Recognition of an archaeal four helix bundle protein by a nanobody

The site on this target, a four helix bundle protein from Archaea, posed a problem of mixed chemistry. Its helices placed aliphatic and aromatic side chains beside amides and several lysines. A binder covering such a surface has to shield the nonpolar groups from water while finding partners for the polar groups it buries.

Target sequence: MNENYKIKVAENFMNFMYTLTERVQKRYSQTCAEITESEKLGVPKNLGLLEKKTHQIETLVFLNKSLNKLNKCILGY

Starting nanobody sequence: QVQLVESGGGSVQAGGSLRLSCAASGNISSVDAYGWFRQGPGKEREGVASIFTFVGFTYYTDSVKGRFTISQDNAKNTIYLQMNSLKPEDTAMYFCAGDGGVDDDGDPFGNYDYWGRGTQVTVSS

The predicted pose of the binder on its target:
């Protein structure tokens, strides 16, 4: 597999990863807003919403580290 | 190797503000997240705030959310923690930390590789 093809595959995957990151960040913001609104209204804690927030945080940390690895591969470090 | 040097600590009355700075140097291109941690008297070290460089995500522990802001100035390679509405409970040694991005368990406050010496923050009643 030639070097130009490998670089294109890595860049396409990085673009995909950035797209996923943007979607998860939007969903995280929405989840945080729902939690804040529930707190303002005095609604009992929603454990499902808190678990969703936790999963979204874990996903963002994973995506950040994955993008770091891909960036190092493309830059040859 | 990454070096982290904190500054801006001091004493302040409750309700006051402080801004901590962390100067980063060395192989900083390998760092994918910066964090502020603190250790109060007789307590374990806890995460306060983190900023993730590739996705731009910031995360705060619940006790400081809305009062503290983490930020980064890439031109100066400096990470800040703006602390507003300070409480006596915020009294601690504050540490700047950097994550090298090798291991990941999804914890925004886990597995940081590089640590500063810390700067003391004291909040009096």
């Amino acid at each position: 597999m030639n070097e130009n093809y490998k670089i294109k595959v890595a860049e396409n995957f990085m673009n995909f990863m950035y797209t996923l990151t943007e979607r998860v960040q939007k969903r995280y913001s929405q989840t945080c807003a729902e939690i804040t609104e529930s707190e303002k209204l005095g609604v009992p804690k929603n454990l499902g919403l808190l678990e969703k927030k936790t999963h979204q945080i874990e996903t963002l940390v994973f995506l950040n580290k994955s993008l770091n690895k891909l960036n190092k591969c493309i830059l040859g470090y | 190797q990454v070096q982290l040097v904190e500054s801006g600590g001091g004493s302040v009355q409750a309700g006051g503000s402080l801004r901590l700075s962390c100067a980063a140097s060395g192989n900083i291109s390998s760092v994918d997240a910066y964090g502020w941690f603190r250790q109060g008297p007789g307590k374990e070290r806890e995460g306060v705030a983190s900023i993730f460089t590739f996705v731009g995500f910031t995360y705060y522990t619940d006790s400081v959310k809305g009062r503290f802001t983490i930020s980064q100035d890439n031109a100066k390679n400096t990470i800040y923690l703006q602390m507003n509405s300070l409480k006596p409970e915020d009294t601690a040694m504050y540490f700047c930390a950097g994550d090298g991005g090798v291991d990941d368990d999804g914890d925004p406050f886990g597995n940081y590789d590089y640590w500063g010496r810390g700067t003391q923050v004291t909040v009096s009643s």

All structures, and all verdicts on whether binding rose, fell or held steady, were computed rather than measured. Residues are numbered sequentially along each chain, without an antibody numbering scheme.

At the start, the binder's CDR2 loop laid Phe52, Phe54, Val55, Phe57 and Tyr59 against the helices. Its Asp32 in CDR1 and Asp99 in CDR3 formed salt bridges with target Lys65, and its Pro108 rested on target Ile57 and Val61. Each new design was made from, and compared with, the best so far, called the working design.

Design 1. Phe54→Tyr in CDR2 produced weaker predicted binding and was dropped. The phenylalanine had lain against target Leu67, Asn68 and Asn71, with its backbone hydrogen-bonded to Asn64. The variant could not be placed reliably on the target, so the cost of the added hydroxyl went unexplained.

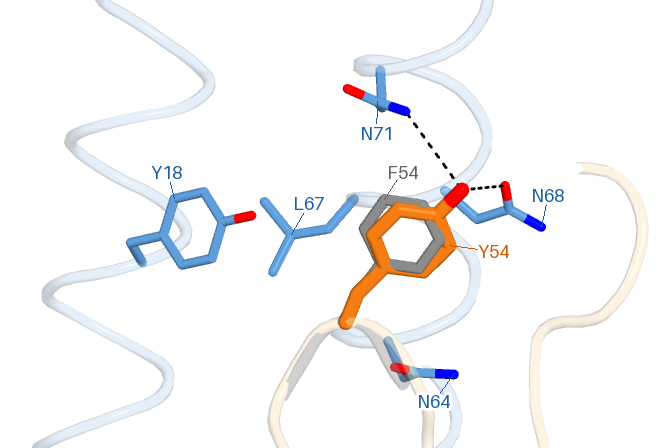
Phe54→Tyr, with the old side chain gray, the new one orange, and target Tyr18, Asn64, Leu67, Asn68 and Asn71 blue. Here and below, any dashes link polar atoms that lie close in one sampled model; some don't hold up in repeat predictions, and the text doesn't count them.

Design 2. Phe52→Gln in CDR2 was predicted to leave the nanobody better able to bind, and the variant became the working design. Glutamine kept the ring's contacts with target Val61 and Asn64 and added a hydrogen bond to Asn64. It probably suited this boundary because its methylene groups can meet nonpolar surface while its amide pairs with another amide.

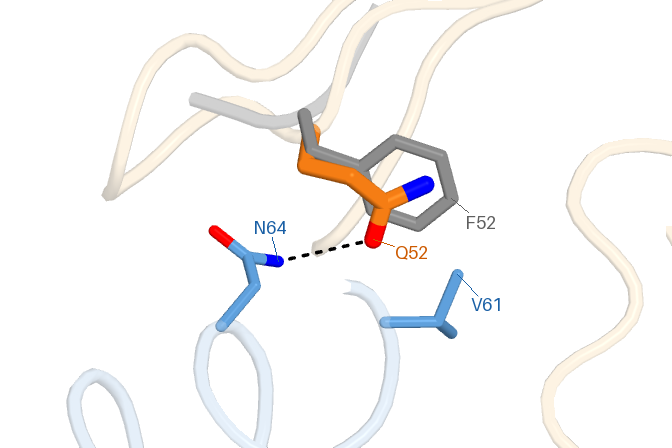
Phe52→Gln beside target Val61 and Asn64.

Design 3. Val55→Tyr in CDR2 with Asp104→Asn in CDR3 seemed to hurt predicted binding badly, and neither was kept. The valine had touched target Thr21 and Asn64, and the aspartate had formed a salt bridge with target Lys65. No dependable complex emerged. Crowding by the larger ring and loss of the charge were both plausible causes.

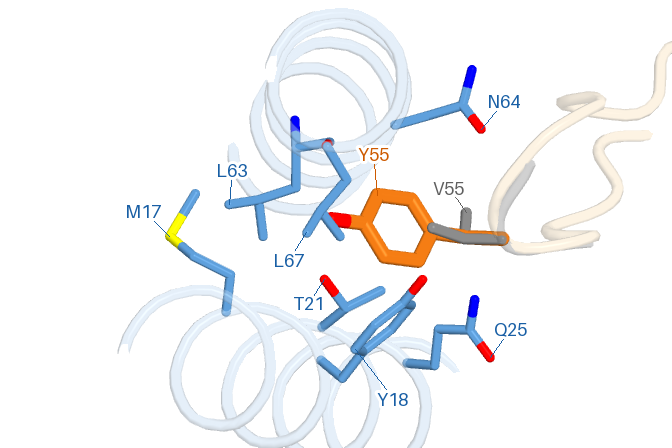
Val55→Tyr, overlaid on the earlier pose, among target residues including Tyr18, Thr21, Gln25 and Asn64.

Design 4. Against the working design, Phe54→Pro ranked far lower for predicted binding and was set aside. It removed a ring that by then contacted target Tyr18, Leu67, Asn68 and Asn71. Proline also restricts the backbone, but the modelled placement was too uncertain to show what had gone amiss in this sequence.

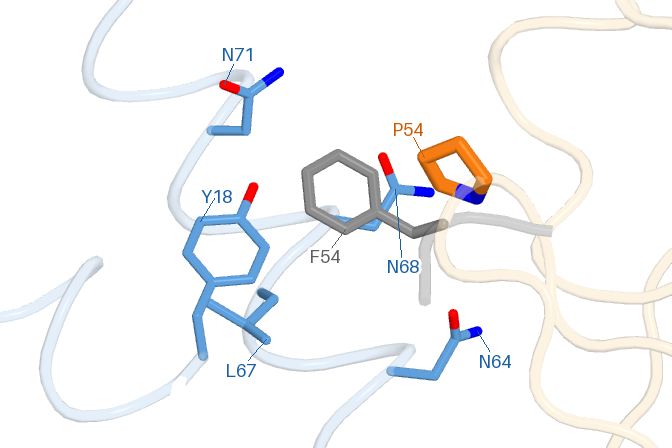
Phe54→Pro, overlaid on the earlier pose, with target Tyr18, Asn64, Leu67, Asn68 and Asn71.

Design 5. What Phe57→Val in CDR2 and Asp104→Leu in CDR3 produced was much weaker predicted binding, and the pair was discarded. The phenylalanine had covered a hydrophobic patch of target Tyr28, Ile57 and Leu60. Valine may have been too short to span it, and leucine could not replace the salt bridge to target Lys65. No trustworthy structure was available to check either idea.

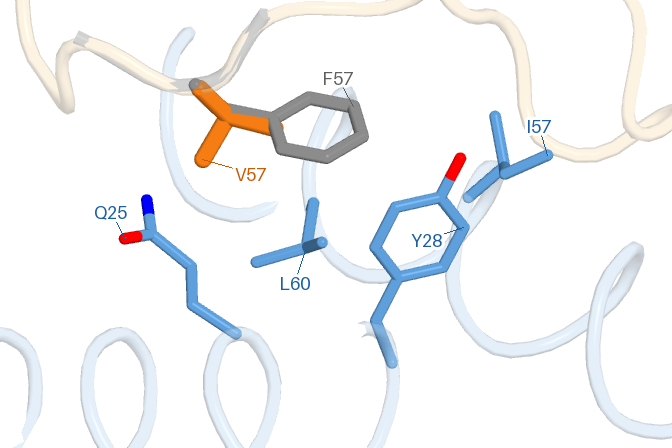
Phe57→Val, overlaid on the earlier pose, with target Gln25, Tyr28, Ile57 and Leu60.

Design 6. The Gly106→Leu variant, altered in CDR3, was expected to bind better and became the working design. Glycine had only grazed the helix, whereas leucine settled against target Glu58, Val61 and Phe62, probably burying more nonpolar surface. Elsewhere, binder Asp104 gained a salt bridge to target Lys69 and the binder's Val55 backbone bonded to target Gln25, although some packing by binder Gln52 and Phe54 was lost.

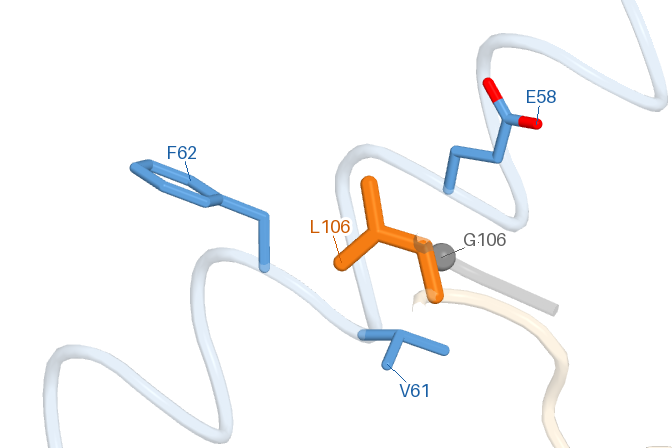
Gly106→Leu beside target Glu58, Val61 and Phe62.

Design 7. Gly101→Leu in CDR3 appeared to hurt modelled binding and was not retained. The glycine had been in marginal contact with target Lys65 and Asn68. Leucine made a backbone hydrogen bond to that lysine but found no packing for its side chain. Other contacts came and went, and the loss of the recently gained bonds to target Gln25 and Lys69 may have outweighed the additions.

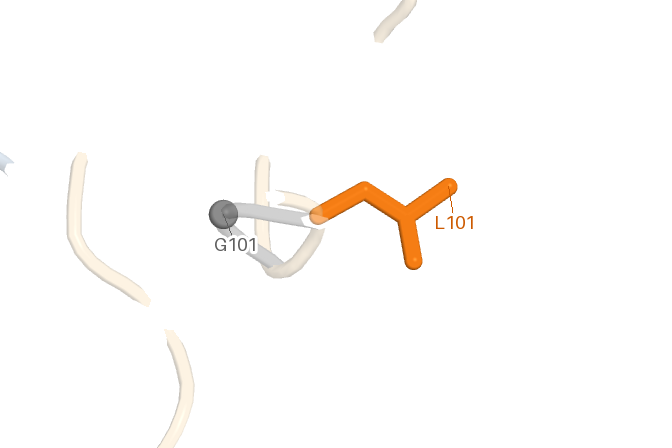
Gly101→Leu, with the old binder overlaid on the new pose and no target residue near enough to draw.

Design 8. Benchmarked against the working design, Thr58→Gln in CDR2 ranked about equally for predicted binding and was not adopted. Neither side chain made lasting contact with the target, consistent with a neutral exchange of polar groups. Binder Gln52 regained contact with target Val61, without evident benefit.

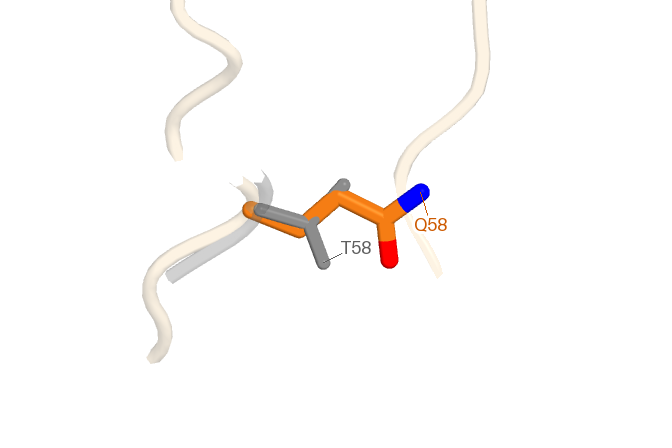
Thr58→Gln, with no target residue near enough to draw.

Design 9. Asp105→Thr in CDR3 produced essentially unaltered predicted binding, so the working design stood. Both residues merely brushed target Val61 and Lys65. Despite the nearby lysine, the negative charge here seemed dispensable.

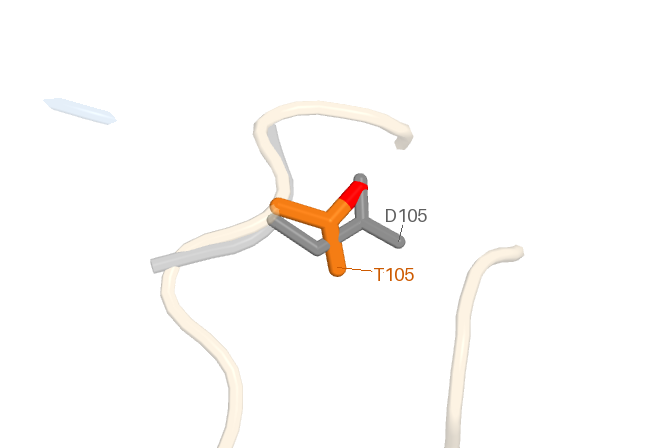
Asp105→Thr, with no target residue close enough to appear.

Design 10. Asp32→Asn in CDR1 with Phe57→Ile in CDR2 was predicted to leave the nanobody far less able to bind, and was rejected. The asparagine kept the backbone bond to target Asn64 but lost a hydrogen bond to target Asn68. The isoleucine met target Gln25 instead of the Tyr28, Ile57 and Leu60 patch, and binder Leu106 slipped off target Val61. New bonds from CDR3 to target Lys65 and Lys72 evidently did not compensate.

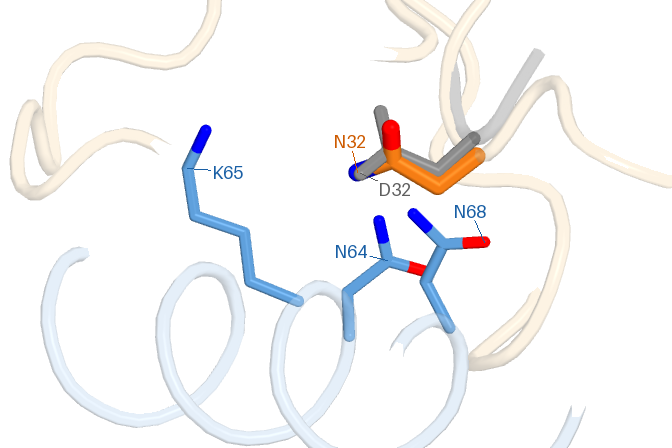
Asp32→Asn beside target Asn64, Lys65 and Asn68.

Design 11. Asp32→Asn alone seemed to do little to predicted binding and was not carried forward. The residue kept its backbone bond to target Asn64 and exchanged its contacts with target Asn68 for further hydrogen bonding to Asn64 and packing against Lys65. This tolerance pointed to Phe57→Ile, alone or in combination, as the likely source of the preceding loss.

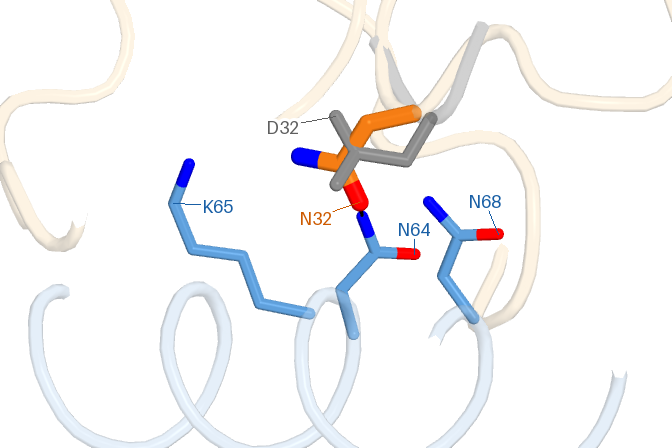
Asp32→Asn with target Asn64, Lys65 and Asn68.

Design 12. Compared with the working design, Asp105→Phe ranked far lower for computed binding and was dropped. The aspartate had scarcely reached target Val61 and Lys65, and the variant had no well-defined position on the target. Since threonine had been tolerated, the ring's bulk or hydrophobicity was a likelier cause than the missing charge.

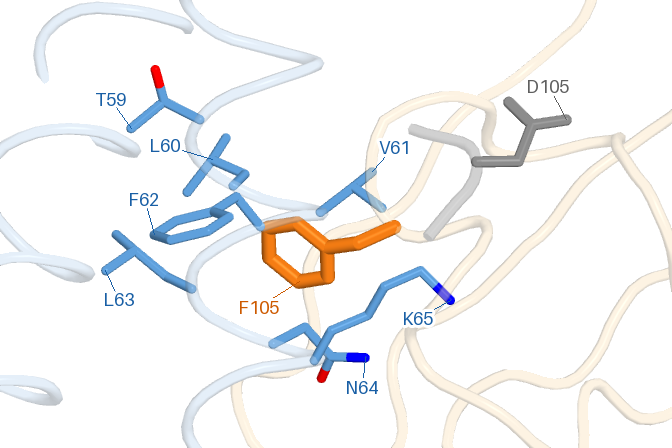
Asp105→Phe, overlaid on the earlier pose, beside the target segment from Thr59 to Lys65.

Design 13. What Leu106→Pro produced was weaker predicted binding, so leucine stayed. Proline still touched target Glu58 but lost target Val61 and Phe62. Like the original glycine, it probably lacked the reach to cover these nonpolar side chains.

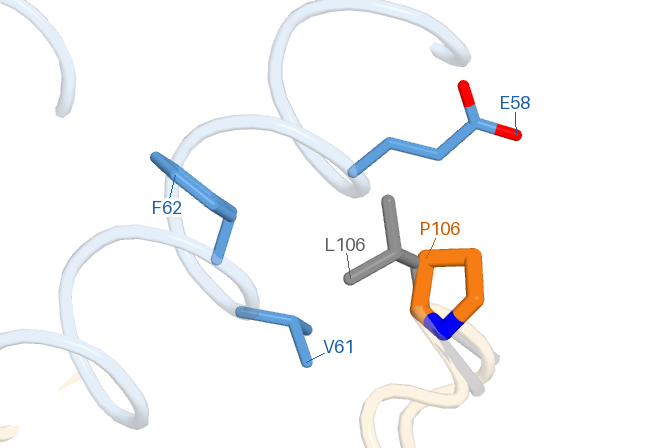
Leu106→Pro beside target Glu58, Val61 and Phe62.

Design 14. Phe54→Pro with Thr58→Gln was predicted to leave the nanobody better able to bind, and both entered the working design. Proline rested on target Tyr18, giving up the phenylalanine's contacts with target Asn64, Leu67, Asn68 and Asn71, while the glutamine still had no steady partner. The backbone of binder Thr53 now hydrogen-bonded to target Asn64 and Asn68, and binder Gln52 regained target Val61, suggesting that the loop had reseated. Neither substitution could take sole credit: the glutamine alone had been neutral, and the proline had fared very poorly before binder Leu106 was present.

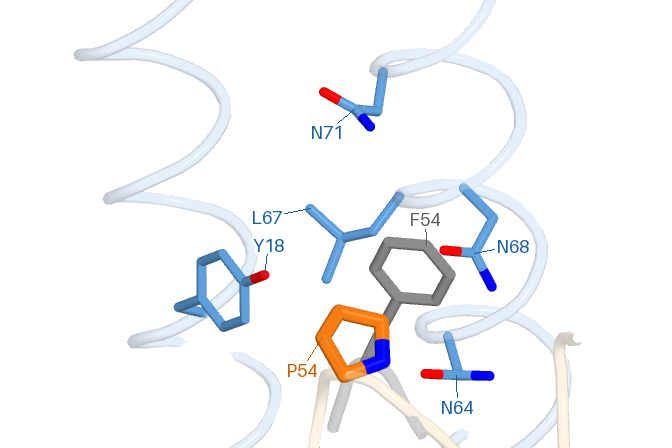
Phe54→Pro with target Tyr18, Asn64, Leu67, Asn68 and Asn71.

Design 15. Tyr59→Phe in CDR2 with Asp103→Gly in CDR3 seemed to hurt modelled binding severely, and neither was kept. The tyrosine had touched target Ile57, and phenylalanine also reached target Tyr28, Leu60 and Val61. However, binder Gln52 lost target Val61 and its hydrogen bond to Asn64, and binder Pro54 left target Tyr18. Binder position 103 only skimmed target Lys65 in either form. The ring's new seating or a more flexible CDR3 may have disturbed the interface.

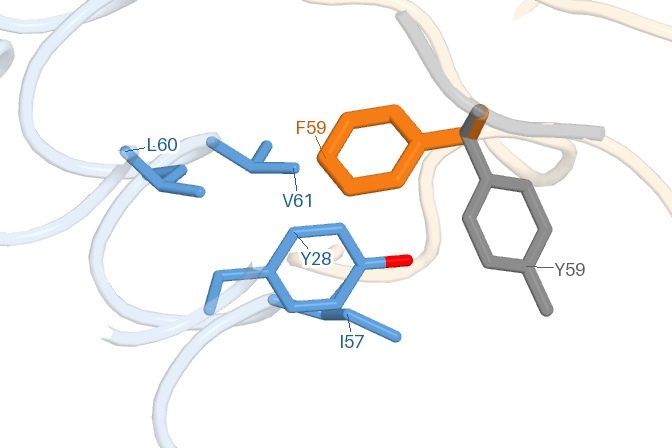
Tyr59→Phe beside target Tyr28, Ile57, Leu60 and Val61.

Design 16. Set against the working design, Asp99→Ser in CDR3 ranked about level for predicted binding and was not adopted. Serine gave up the salt bridge to target Lys65. Target Asn68 lost its hydrogen bond to binder Asp32 but gained contacts with binder Val31 and Pro54. Either the salt bridge contributed little or these adjustments offset its loss.

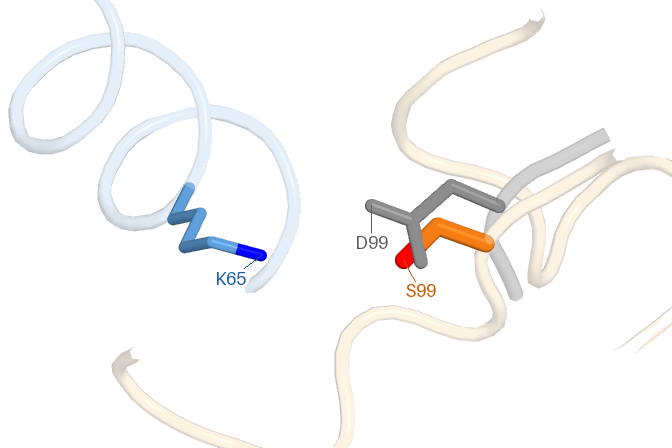
Asp99→Ser beside target Lys65.

Design 17. Thr53→Gln and Tyr59→Val, both in CDR2, produced much weaker predicted binding and were discarded. Valine kept contact with target Ile57, but glutamine lost the threonine's backbone bonds to target Asn64 and Asn68. Binder Asp32 and Gln52 also lost their hydrogen bonds to target Asn64, and binder Leu106 left target Val61. Disruption of the polar network probably mattered, though either substitution could have caused it.

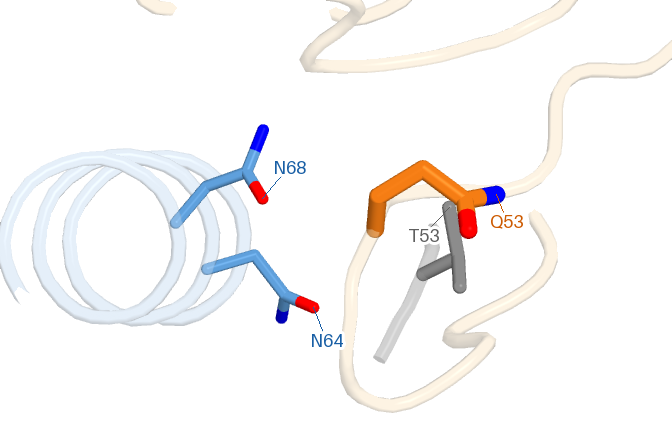
Thr53→Gln beside target Asn64 and Asn68.

Design 18. Asp32→Asn, in the newer working design, was expected to leave the nanobody about as able to bind, and was not retained. The hydrogen bonds to target Asn64 and Asn68 survived. Target Lys65 lost its salt bridges to binder positions 32 and 99 but gained one to binder Asp103, suggesting that neighbouring carboxylates could stand in for one another.

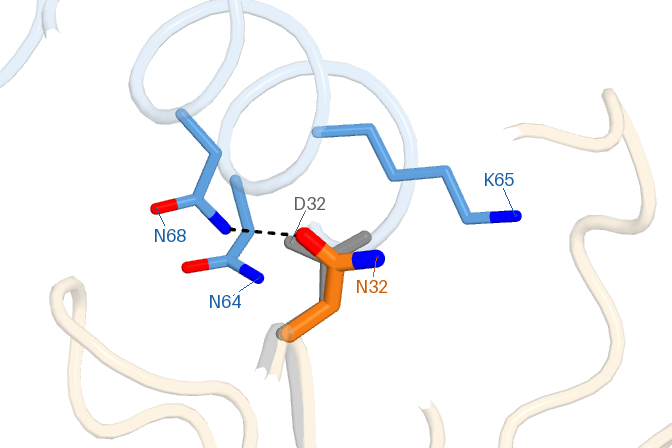
Asp32→Asn alongside target Asn64, Lys65 and Asn68.

The best overall was design 14, carrying Phe52→Gln, Phe54→Pro, Thr58→Gln and Gly106→Leu. It ranked far above the starting nanobody for predicted binding, and its interface was modelled with confidence.

Final nanobody sequence: QVQLVESGGGSVQAGGSLRLSCAASGNISSVDAYGWFRQGPGKEREGVASIQTPVGFQYYTDSVKGRFTISQDNAKNTIYLQMNSLKPEDTAMYFCAGDGGVDDDLDPFGNYDYWGRGTQVTVSS

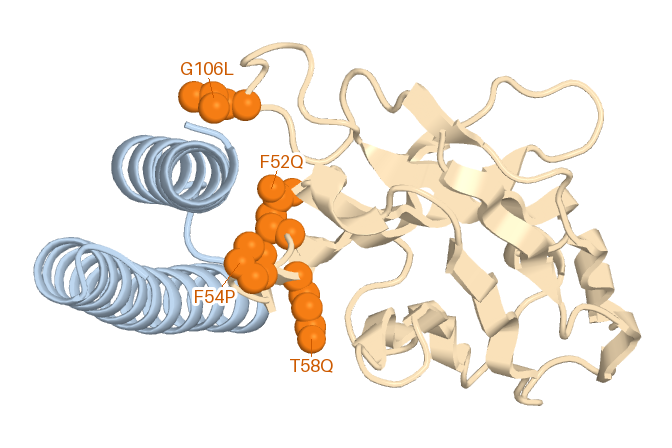
The whole final complex, with the target pale blue, the binder pale orange and the side chains that differ from the start as orange spheres.

The predictions favored a binder that covered the target's nonpolar surface while hydrogen-bonding to its Asn64 and Asn68. Nonpolar cover came from an aromatic ring at binder position 57 over target Tyr28, Ile57 and Leu60, and from a long aliphatic side chain at binder position 106 over target Val61 and Phe62. Binder Tyr59 and Pro108 added contact with target Ile57, and the binder's compact Val55 met target Tyr18 and Thr21. The hydrogen bonds came from an amide at binder position 52, aspartate or asparagine at 32, and the backbones of 32, 53 and 55. Proline at binder position 54 was favored only in the company of Gln58 and Leu106.

Acidic binder residues complemented target Lys65 and Lys69, although the charges at binder positions 32, 99 and 105 were individually dispensable. The predictions disfavored tyrosine at binder position 54, leucine at 101, phenylalanine at 105 and proline at 106. On the less direct evidence of paired substitutions, they also argued against replacing the binder's ring at 57, enlarging 55, removing the charge at 104, or gaining packing at the expense of the hydrogen bonds around target Asn64.